Design review of an antibody Fv against a coil containing protein from Autolykiviridae

Target sequence: MNKFELVSVEEVLAKMPKSIHQHVELVKEQMRENIQHGYKFNDLYVLFEPWDKTLMVQCVEGKGLNSEFVEALYKAAINNGFEYIQFVTPHKGLHRMVKELKPERVEYRYICKLSEVNL

Starting Fv, numbered sequentially along each chain: VH: QVQLVQSGGGVVQPRRSLRLSCAASGFTFSLYGMHWVRQAPGKGLEWVAVIRTDGSEKYYADSVKGRFTVSRDNSKNTLYLQMNSLRAEDTSVYYCARLRGYLSFGKLYPSNFDTWGQGTLVTVSS VL: QPVLTQPPSASGSPGQRVTISCSGSSSFSDDFDVNWYQQLPGTAPKLLIYSNIIRRSGVPDRFSGSKSGTSASLAISGLQSEDEAVYYCAAFDDSNNAIGVFGGGTKLTVL

Folding the sequences together gives this model.
């Protein structure tokens, strides 16, 4: 089941202030141009940018970052035809939660080839 | 279709000036950082300059700093490179390139140059 | 000053496998991303591989990228005459990631 709910630009700005920081106008325009998309997963907010065959997880903010989110992300990416998930994070919590995706870690940058993941 | 079409090259004498243009189409130009990369005859690629989406930040290679100015007009979807005080070593094919980048936790990160213009030859000759 | 070092040339016969190396200078961290560009004679560079390993859509699967620490590699299997080109690795400067860095390029000759 896809538990990701699309959210408005206004809700992203209200709920993800730390992730957006000084880039408010850029995020607003990218969302309006359908370059990136805001979603809600329980109390967690996420920005996604699809590009080429990669789903970029740009930002995650809120409560409930757990294995349920990681499994839902993996399934959503595969169901939408992506071959890779990529993200960069300074947060150890997200780092630990994505271990099941078998990332090729390059410091805080993670690239996951979905065909090599068995969940 | 994402496209970068360049113009403005030619043969010019040393110490003179030239302006290159790079016209963008098929994407929202104002959302992308833009770069200039050059290649001297028979040589490799050399990064030259970058301008951010709104024109607020610009950076230059040491070899051109003080002589070249990058600019953009987002209303015309056009990137420019003003080259002053030209030298023989500036002879190159000049490429414009679109930067693909991403936002992560309040920071912008570069990724790659996903689209390139066709190149414009500048020859600086006495 | 960050530097990416490539061999100036490489060669192989049709059907063979060729590997092109790219070494980052000590100013690069172990986690920098490498991209690979192909430049066919008389044309602009084209993005082949991004994020160390990801093949751009439309690039044949005989091209592959890998990276270990500050060393990256482009492999071409099943070599074909149209693969004759110059290959550049590229990255962004760790100290100012607005600044691009290109390797010197490797001219691949198909024998």
């Amino acid at each position: 089941m896809n538990k990701f709910e699309l959210v408005s630009v206004e809700e992203v700005l209200a709920k993800m202030p730390k992730s957006i920081h000084q880039h408010v106008e850029l995020v607003k325009e990218q969302m309006r141009e359908n370059i990136q998309h805001g979603y809600k997963f329980n109390d967690l907010y996420v920005l996604f940018e699809p590009w080429d065959k990669t789903l970029m997880v740009q930002c995650v903010e809120g409560k409930g970052l757990n294995s349920e989110f990681v499994e839902a992300l993996y399934k959503a990416a595969i169901n939408n035809g992506f071959e890779y998930i990529q993200f960069v994070t300074p947060h150890k919590g997200l780092h630990r939660m994505v271990k099941e995706l078998k990332p090729e870690r390059v410091e805080y940058r993670y690239i996951c080839k979905l065909s090599e993941v068995n969940l | 279709q994402v496209q970068l079409v360049q113009s403005g090259g030619g043969v010019v004498q040393p110490r003179r000036s030239l302006r290159l243009s790079c016209a963008a189409s098929g994407f929202t130009f104002s959302l992308y950082g833009m770069h200039w990369v050059r290649q001297a005859p028979g040589k490799g690629l050399e990064w030259v300059a970058v301008i951010r989406t709104d024109g607020s930040e610009k950076y230059y290679a040491d070899s051109v700093k003080g002589r070249f100015t990058v600019s953009r007009d987002n209303s015309k979807n056009t990137l420019y490179l003003q080259m002053n005080s030209l030298r023989a070593e500036d002879t190159s094919v000049y490429y414009c390139a679109r930067l693909r980048g991403y936002l992560s936790f309040g920071k912008l990160y570069p990724s790659n140059f996903d689209t390139w213009g066709q190149g414009t030859l500048v020859t600086v000759s006495s | 000053q960050p530097v990416l070092t490539q061999p100036p040339s490489a060669s192989g016969s049709p059907g063979q496998r060729v590997t092109i190396s790219c070494s980052g200078s000590s100013s690069f961290s172990d986690d920098f991303d490498v991209n690979w560009y192909q430049q066919l004679p008389g044309t602009a560079p084209k993005l082949l591989i991004y994020s160390n390993i990801i093949r751009r859509s439309g690039v044949p699967d005989r091209f592959s990228g890998s990276k270990s620490g500050t060393s990256a590699s482009l492999a071409i299997s099943g070599l074909q005459s149209e693969d004759e080109a110059v290959y550049y690795c590229a990255a962004f400067d760790d100290s100012n990631n607005a600044i691009g860095v290109f390797g010197g390029g490797t001219k691949l000759t198909v024998l």

All structures and effects described here are a structural model's predictions, plausible but not checked by experiment.

Round 1. Light-chain G100A leaves expected affinity about the same, so the starting design remains the current lead. Neither glycine nor alanine at this CDR-L3 position makes lasting contact with the target.

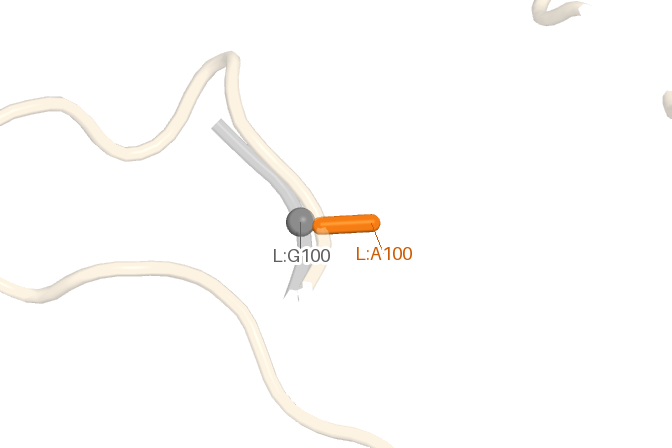
Light-chain G100A, with no target residue near enough to draw; close-ups show old side chains in gray, new ones in orange and target residues in blue. Each close-up shows one of several predicted models, with close polar atoms joined by dashes; the text counts only contacts that most of the models share.

Round 2. Heavy-chain L103P, in CDR-H3, makes little difference to predicted binding and is not kept. Proline rests against target His23 as leucine does. A few nearby contacts disappear, including heavy-chain Leu108 against His23, at no evident cost.

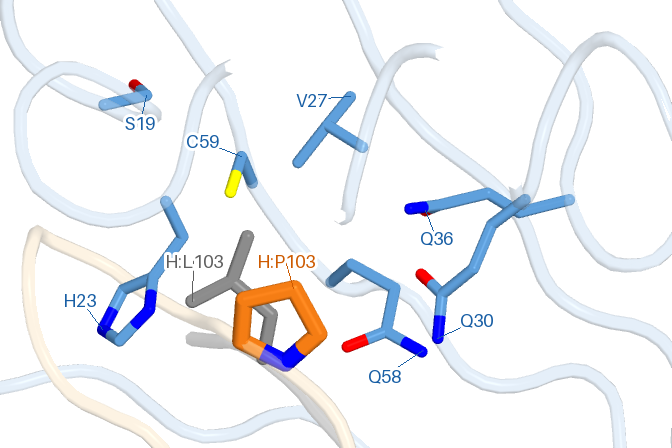
Heavy-chain L103P with target His23, Val27 and Cys59.

Round 3. With heavy-chain R100G and G106Q, the Fv is less likely to bind, by the model, and both are dropped. In the current lead, Arg100 forms a salt bridge with target Glu49 and lies against Trp51, while the Gly106 backbone hydrogen-bonds to target Ser19 and His23. The variant cannot be placed reliably, so its contacts are unknown, and either CDR-H3 change could be responsible.

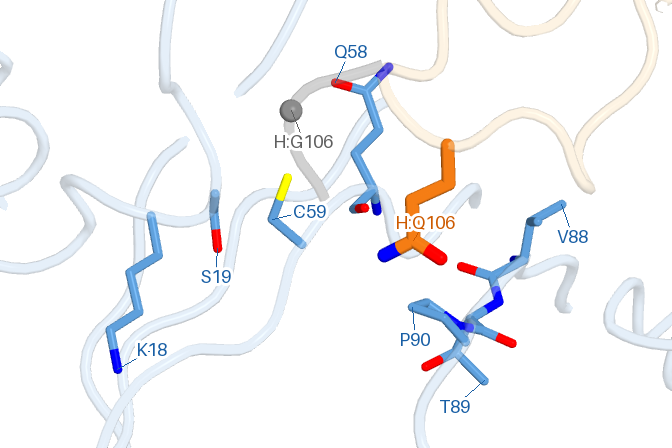
Heavy-chain G106Q, overlaid on the earlier design's pose, with target Lys18, Ser19 and Gln58.

Round 4. Heavy-chain L103Y and F105Y together are expected to enhance affinity, and this design becomes the current lead. Where Leu103 meets only target His23, Tyr103 also contacts Ile20, Val27 and Cys59 and hydrogen-bonds to the backbone of Ser19, His21 and Gln22. Tyr105 keeps phenylalanine's contacts with target Thr89 and Pro90, trades His91 for Ser19 and Cys59, and bonds to the Val60 backbone. Rings tipped with hydroxyls seem to suit this mix of nonpolar surface and exposed backbone, though the credit cannot be divided.

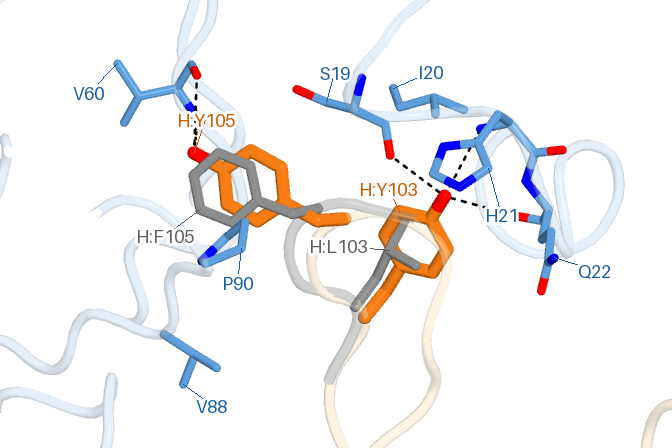
Heavy-chain L103Y and F105Y with target Ser19, Ile20, His21, Gln22, Val60 and Pro90.

Round 5. Heavy-chain R100K is expected to reduce affinity, so arginine stays. Lysine still lies against target Trp51 but lacks the salt bridge that Arg100 now makes with target Asp52. Positive charge alone appears insufficient; arginine's longer reach and broad guanidinium group probably matter.

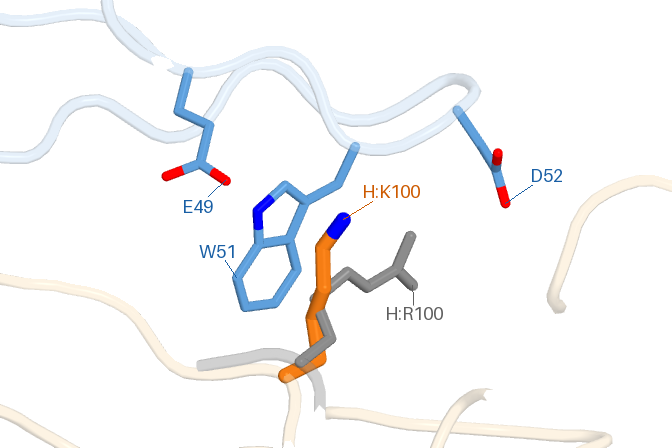
Heavy-chain R100K with target Glu49, Trp51 and Asp52.

Round 6. Combining heavy-chain G106I with light-chain R56H makes binding less likely, by the model, and neither is retained. Ile106 loses glycine's backbone hydrogen bond to target Ser19 and only grazes the surface, while heavy-chain Tyr103 loses Ser19 and Ile20. In CDR-L2, His56 contacts target Trp51 and exchanges arginine's salt bridge to Asp52 for a hydrogen bond. A disturbed loop, a lost charge pair or both could explain the decline.

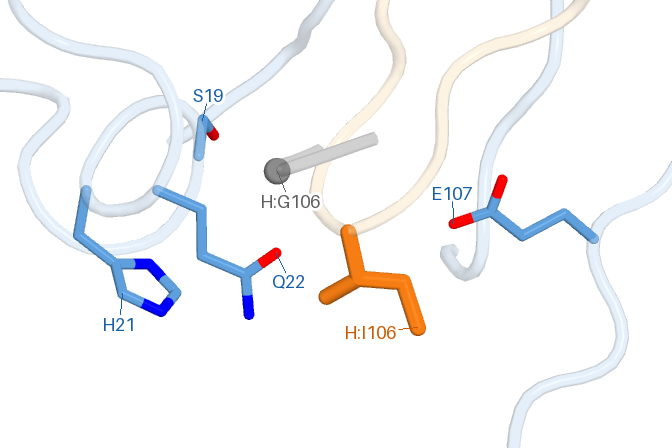
Heavy-chain G106I with target Ser19, His21, Gln22 and Glu107.

Round 7. Heavy-chain Y105L with light-chain R55K is expected to reduce affinity sharply, and the current lead stands. Leu105 lies against target Val88, Thr89 and Pro90 but gives up Ser19, Cys59 and the bond to the Val60 backbone. Light-chain Lys55, like arginine, sits near the similarly charged target Lys113. Losing tyrosine is therefore the likelier cause, although it is not tested alone.

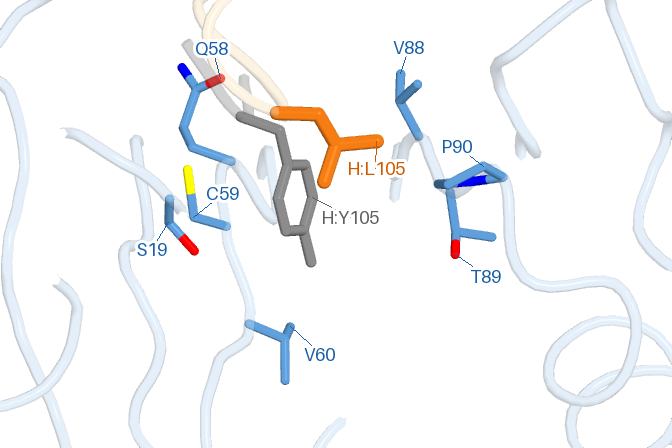
Heavy-chain Y105L with target Ser19, Cys59, Val60, Val88, Thr89 and Pro90.

Round 8. Heavy-chain Y103W gives an Fv that is less likely to bind, by the model, so tyrosine is kept. Tryptophan reaches additional nonpolar residues, target Leu26 and Leu47, and hydrogen-bonds to Gln30 and Gln58, but forfeits the bonds to the backbone of Ser19, His21 and Gln22. Anchoring that target loop appears to be worth more than extra bulk.

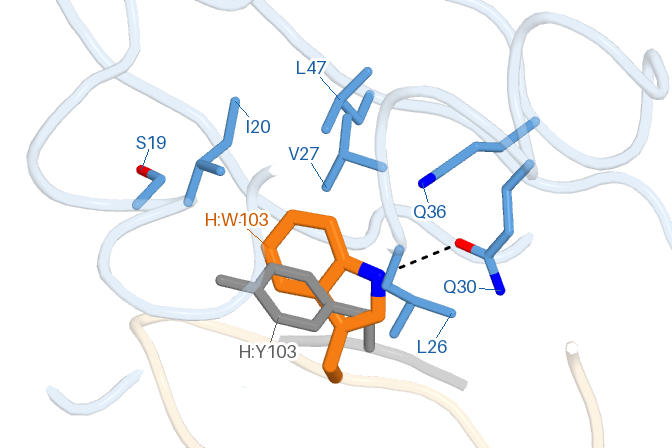
Heavy-chain Y103W with target Ser19, Ile20, Leu26, Val27, Gln30 and Leu47.

Round 9. Expected affinity hardly moves with heavy-chain S111L, which is set aside. Serine at this CDR-H3 position rests against target Trp51, whereas leucine merely brushes Met56, Gln86 and Arg109. Gains and losses around heavy-chain Tyr102 may cancel out.

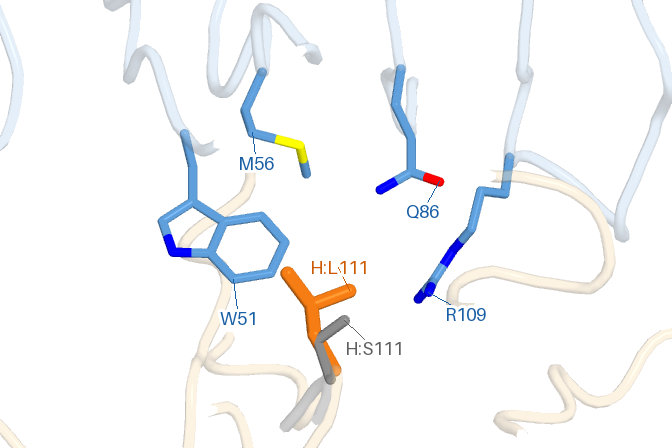
Heavy-chain S111L with target Trp51, Met56, Gln86 and Arg109.

Round 10. Heavy-chain Y102K and Y103L are together expected to reduce affinity and go no further. Tyr102 covers target Trp51, Met56, Gln58 and Val88; lysine keeps only Met56 and brings a positive charge close to target Arg109. Leu103 retreats to target His23 alone. Repulsion and the loss of either ring could all contribute.

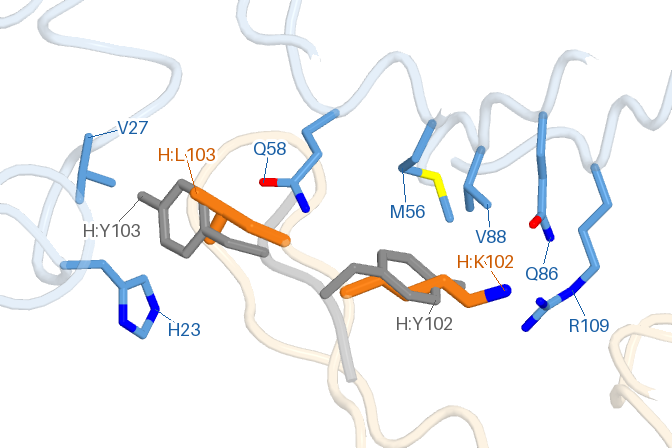
Heavy-chain Y102K and Y103L with target His23, Val27, Met56, Val88 and Arg109.

Round 11. Pairing heavy-chain Y103R with light-chain D31E leaves the Fv less likely to bind, by the model, and the current lead is unchanged. Arg103 hydrogen-bonds to target Gln30, Gln36 and Gln58 but abandons the Ser19 loop, Val27 and Cys59. In CDR-L1, Glu31 adds a salt bridge to target Arg105 and a bond to the Glu107 backbone. The loss at heavy-chain 103 plausibly outweighs these gains, leaving the value of D31E unknown.

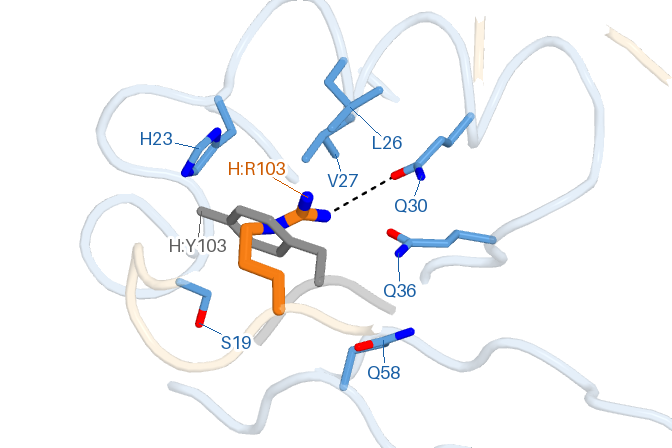
Heavy-chain Y103R with target Ser19, His23, Val27, Gln30, Gln36 and Gln58.

Round 12. Heavy-chain T53Y is expected to enhance affinity and joins the current lead. Threonine in CDR-H2 scarcely reaches target Leu26, while tyrosine lies against it and hydrogen-bonds to target His23. Heavy-chain Leu31 also gains Leu26, while losing Ile35. The longer aromatic side chain probably closes a gap beside the target helix.

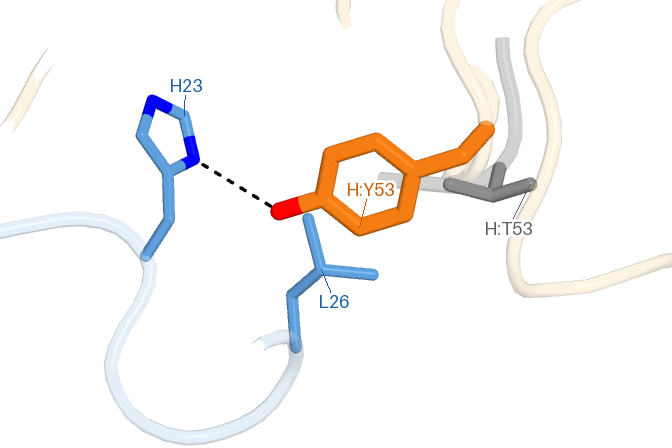
Heavy-chain T53Y with target His23 and Leu26.

Round 13. With heavy-chain T28P and R52W, the Fv is more likely to bind, by the model, and both enter the current lead. Pro28, in CDR-H1, stays against target Glu33 but loses threonine's hydrogen bond. Trp52, in CDR-H2, settles against target His23, which arginine only skims. Better ring contact or a stiffer CDR-H1 could account for the gain; neither change is isolated.

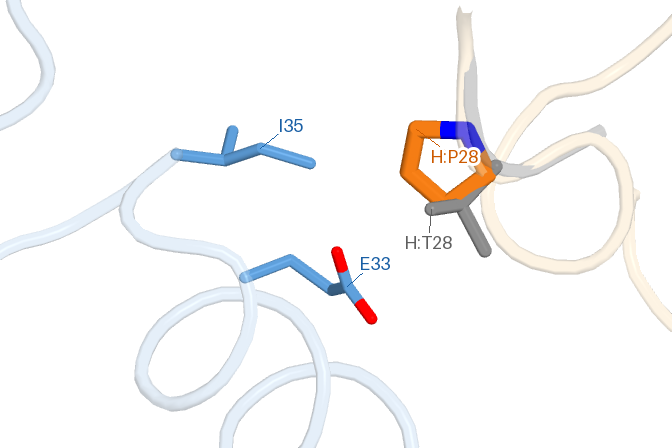
Heavy-chain T28P with target Glu33 and Ile35.

Round 14. Heavy-chain S111L with light-chain F28Y has no clear effect on predicted affinity, and neither is adopted. Leu111 now contacts target Met56, where serine in the current lead has no stable partner, but this brings no evident benefit. Light-chain position 28 makes no consistent target contact with either ring.

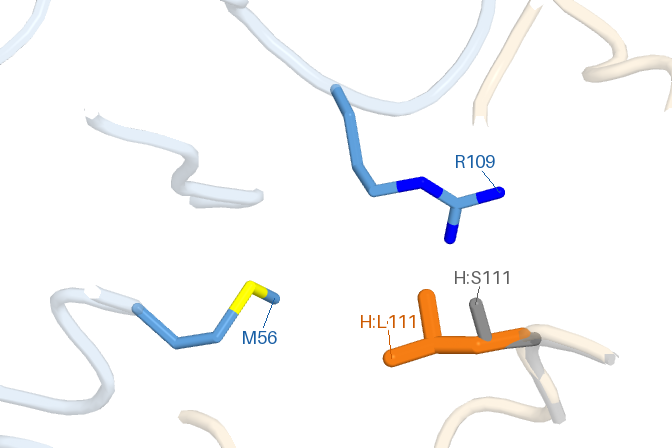
Heavy-chain S111L with target Met56 and Arg109.

The best design is the lead from round 13, carrying heavy-chain T28P, R52W, T53Y, L103Y and F105Y with the original light chain. By the model, it is far more likely to bind than the starting Fv, and its interface is predicted with confidence.

Final sequence: VH: QVQLVQSGGGVVQPRRSLRLSCAASGFPFSLYGMHWVRQAPGKGLEWVAVIWYDGSEKYYADSVKGRFTVSRDNSKNTLYLQMNSLRAEDTSVYYCARLRGYYSYGKLYPSNFDTWGQGTLVTVSS VL: QPVLTQPPSASGSPGQRVTISCSGSSSFSDDFDVNWYQQLPGTAPKLLIYSNIIRRSGVPDRFSGSKSGTSASLAISGLQSEDEAVYYCAAFDDSNNAIGVFGGGTKLTVL

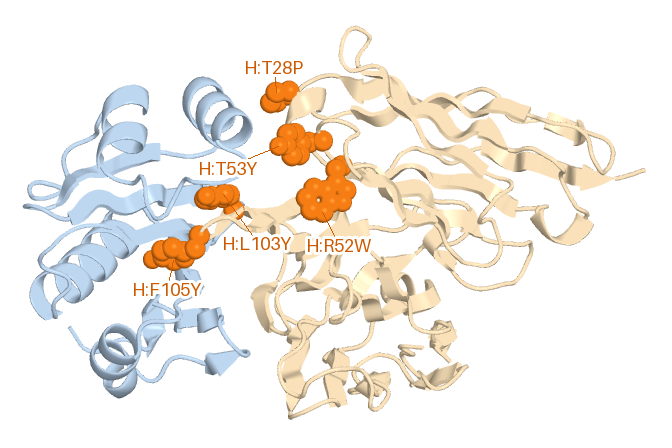
The final complex, with the target pale blue, the Fv pale orange and side chains that differ from the start as orange spheres.

The predictions favor a tyrosine-rich CDR-H3 that combines nonpolar contact with hydrogen bonds to the target backbone. Heavy-chain Tyr103 binds the loop at target Ser19 and Gln22, Tyr105 engages Cys59 and Val60, and Tyr102 covers Met56 and Val88. Heavy-chain Gly106 meets target Ser19 backbone to backbone. Aromatics at heavy-chain 52 and 53 extend the interface over target His23 and Leu26.

Around target Glu49, Trp51 and Asp52, the model prefers arginine at heavy-chain 100 and, less certainly, light-chain 56. Light-chain Tyr50 and Ser57 also bond to target Asp52, and light-chain Asp33 pairs with target Arg109, though these positions are untested.

The predictions argue against lysine at heavy-chain 100 and tryptophan at heavy-chain 103. Paired changes also caution against arginine at heavy-chain 103, leucine at 105, larger residues at 106 and a positive charge facing target Arg109. Leucine at heavy-chain 111 and the changes tried at light-chain 28 and 100 offer no expected gain.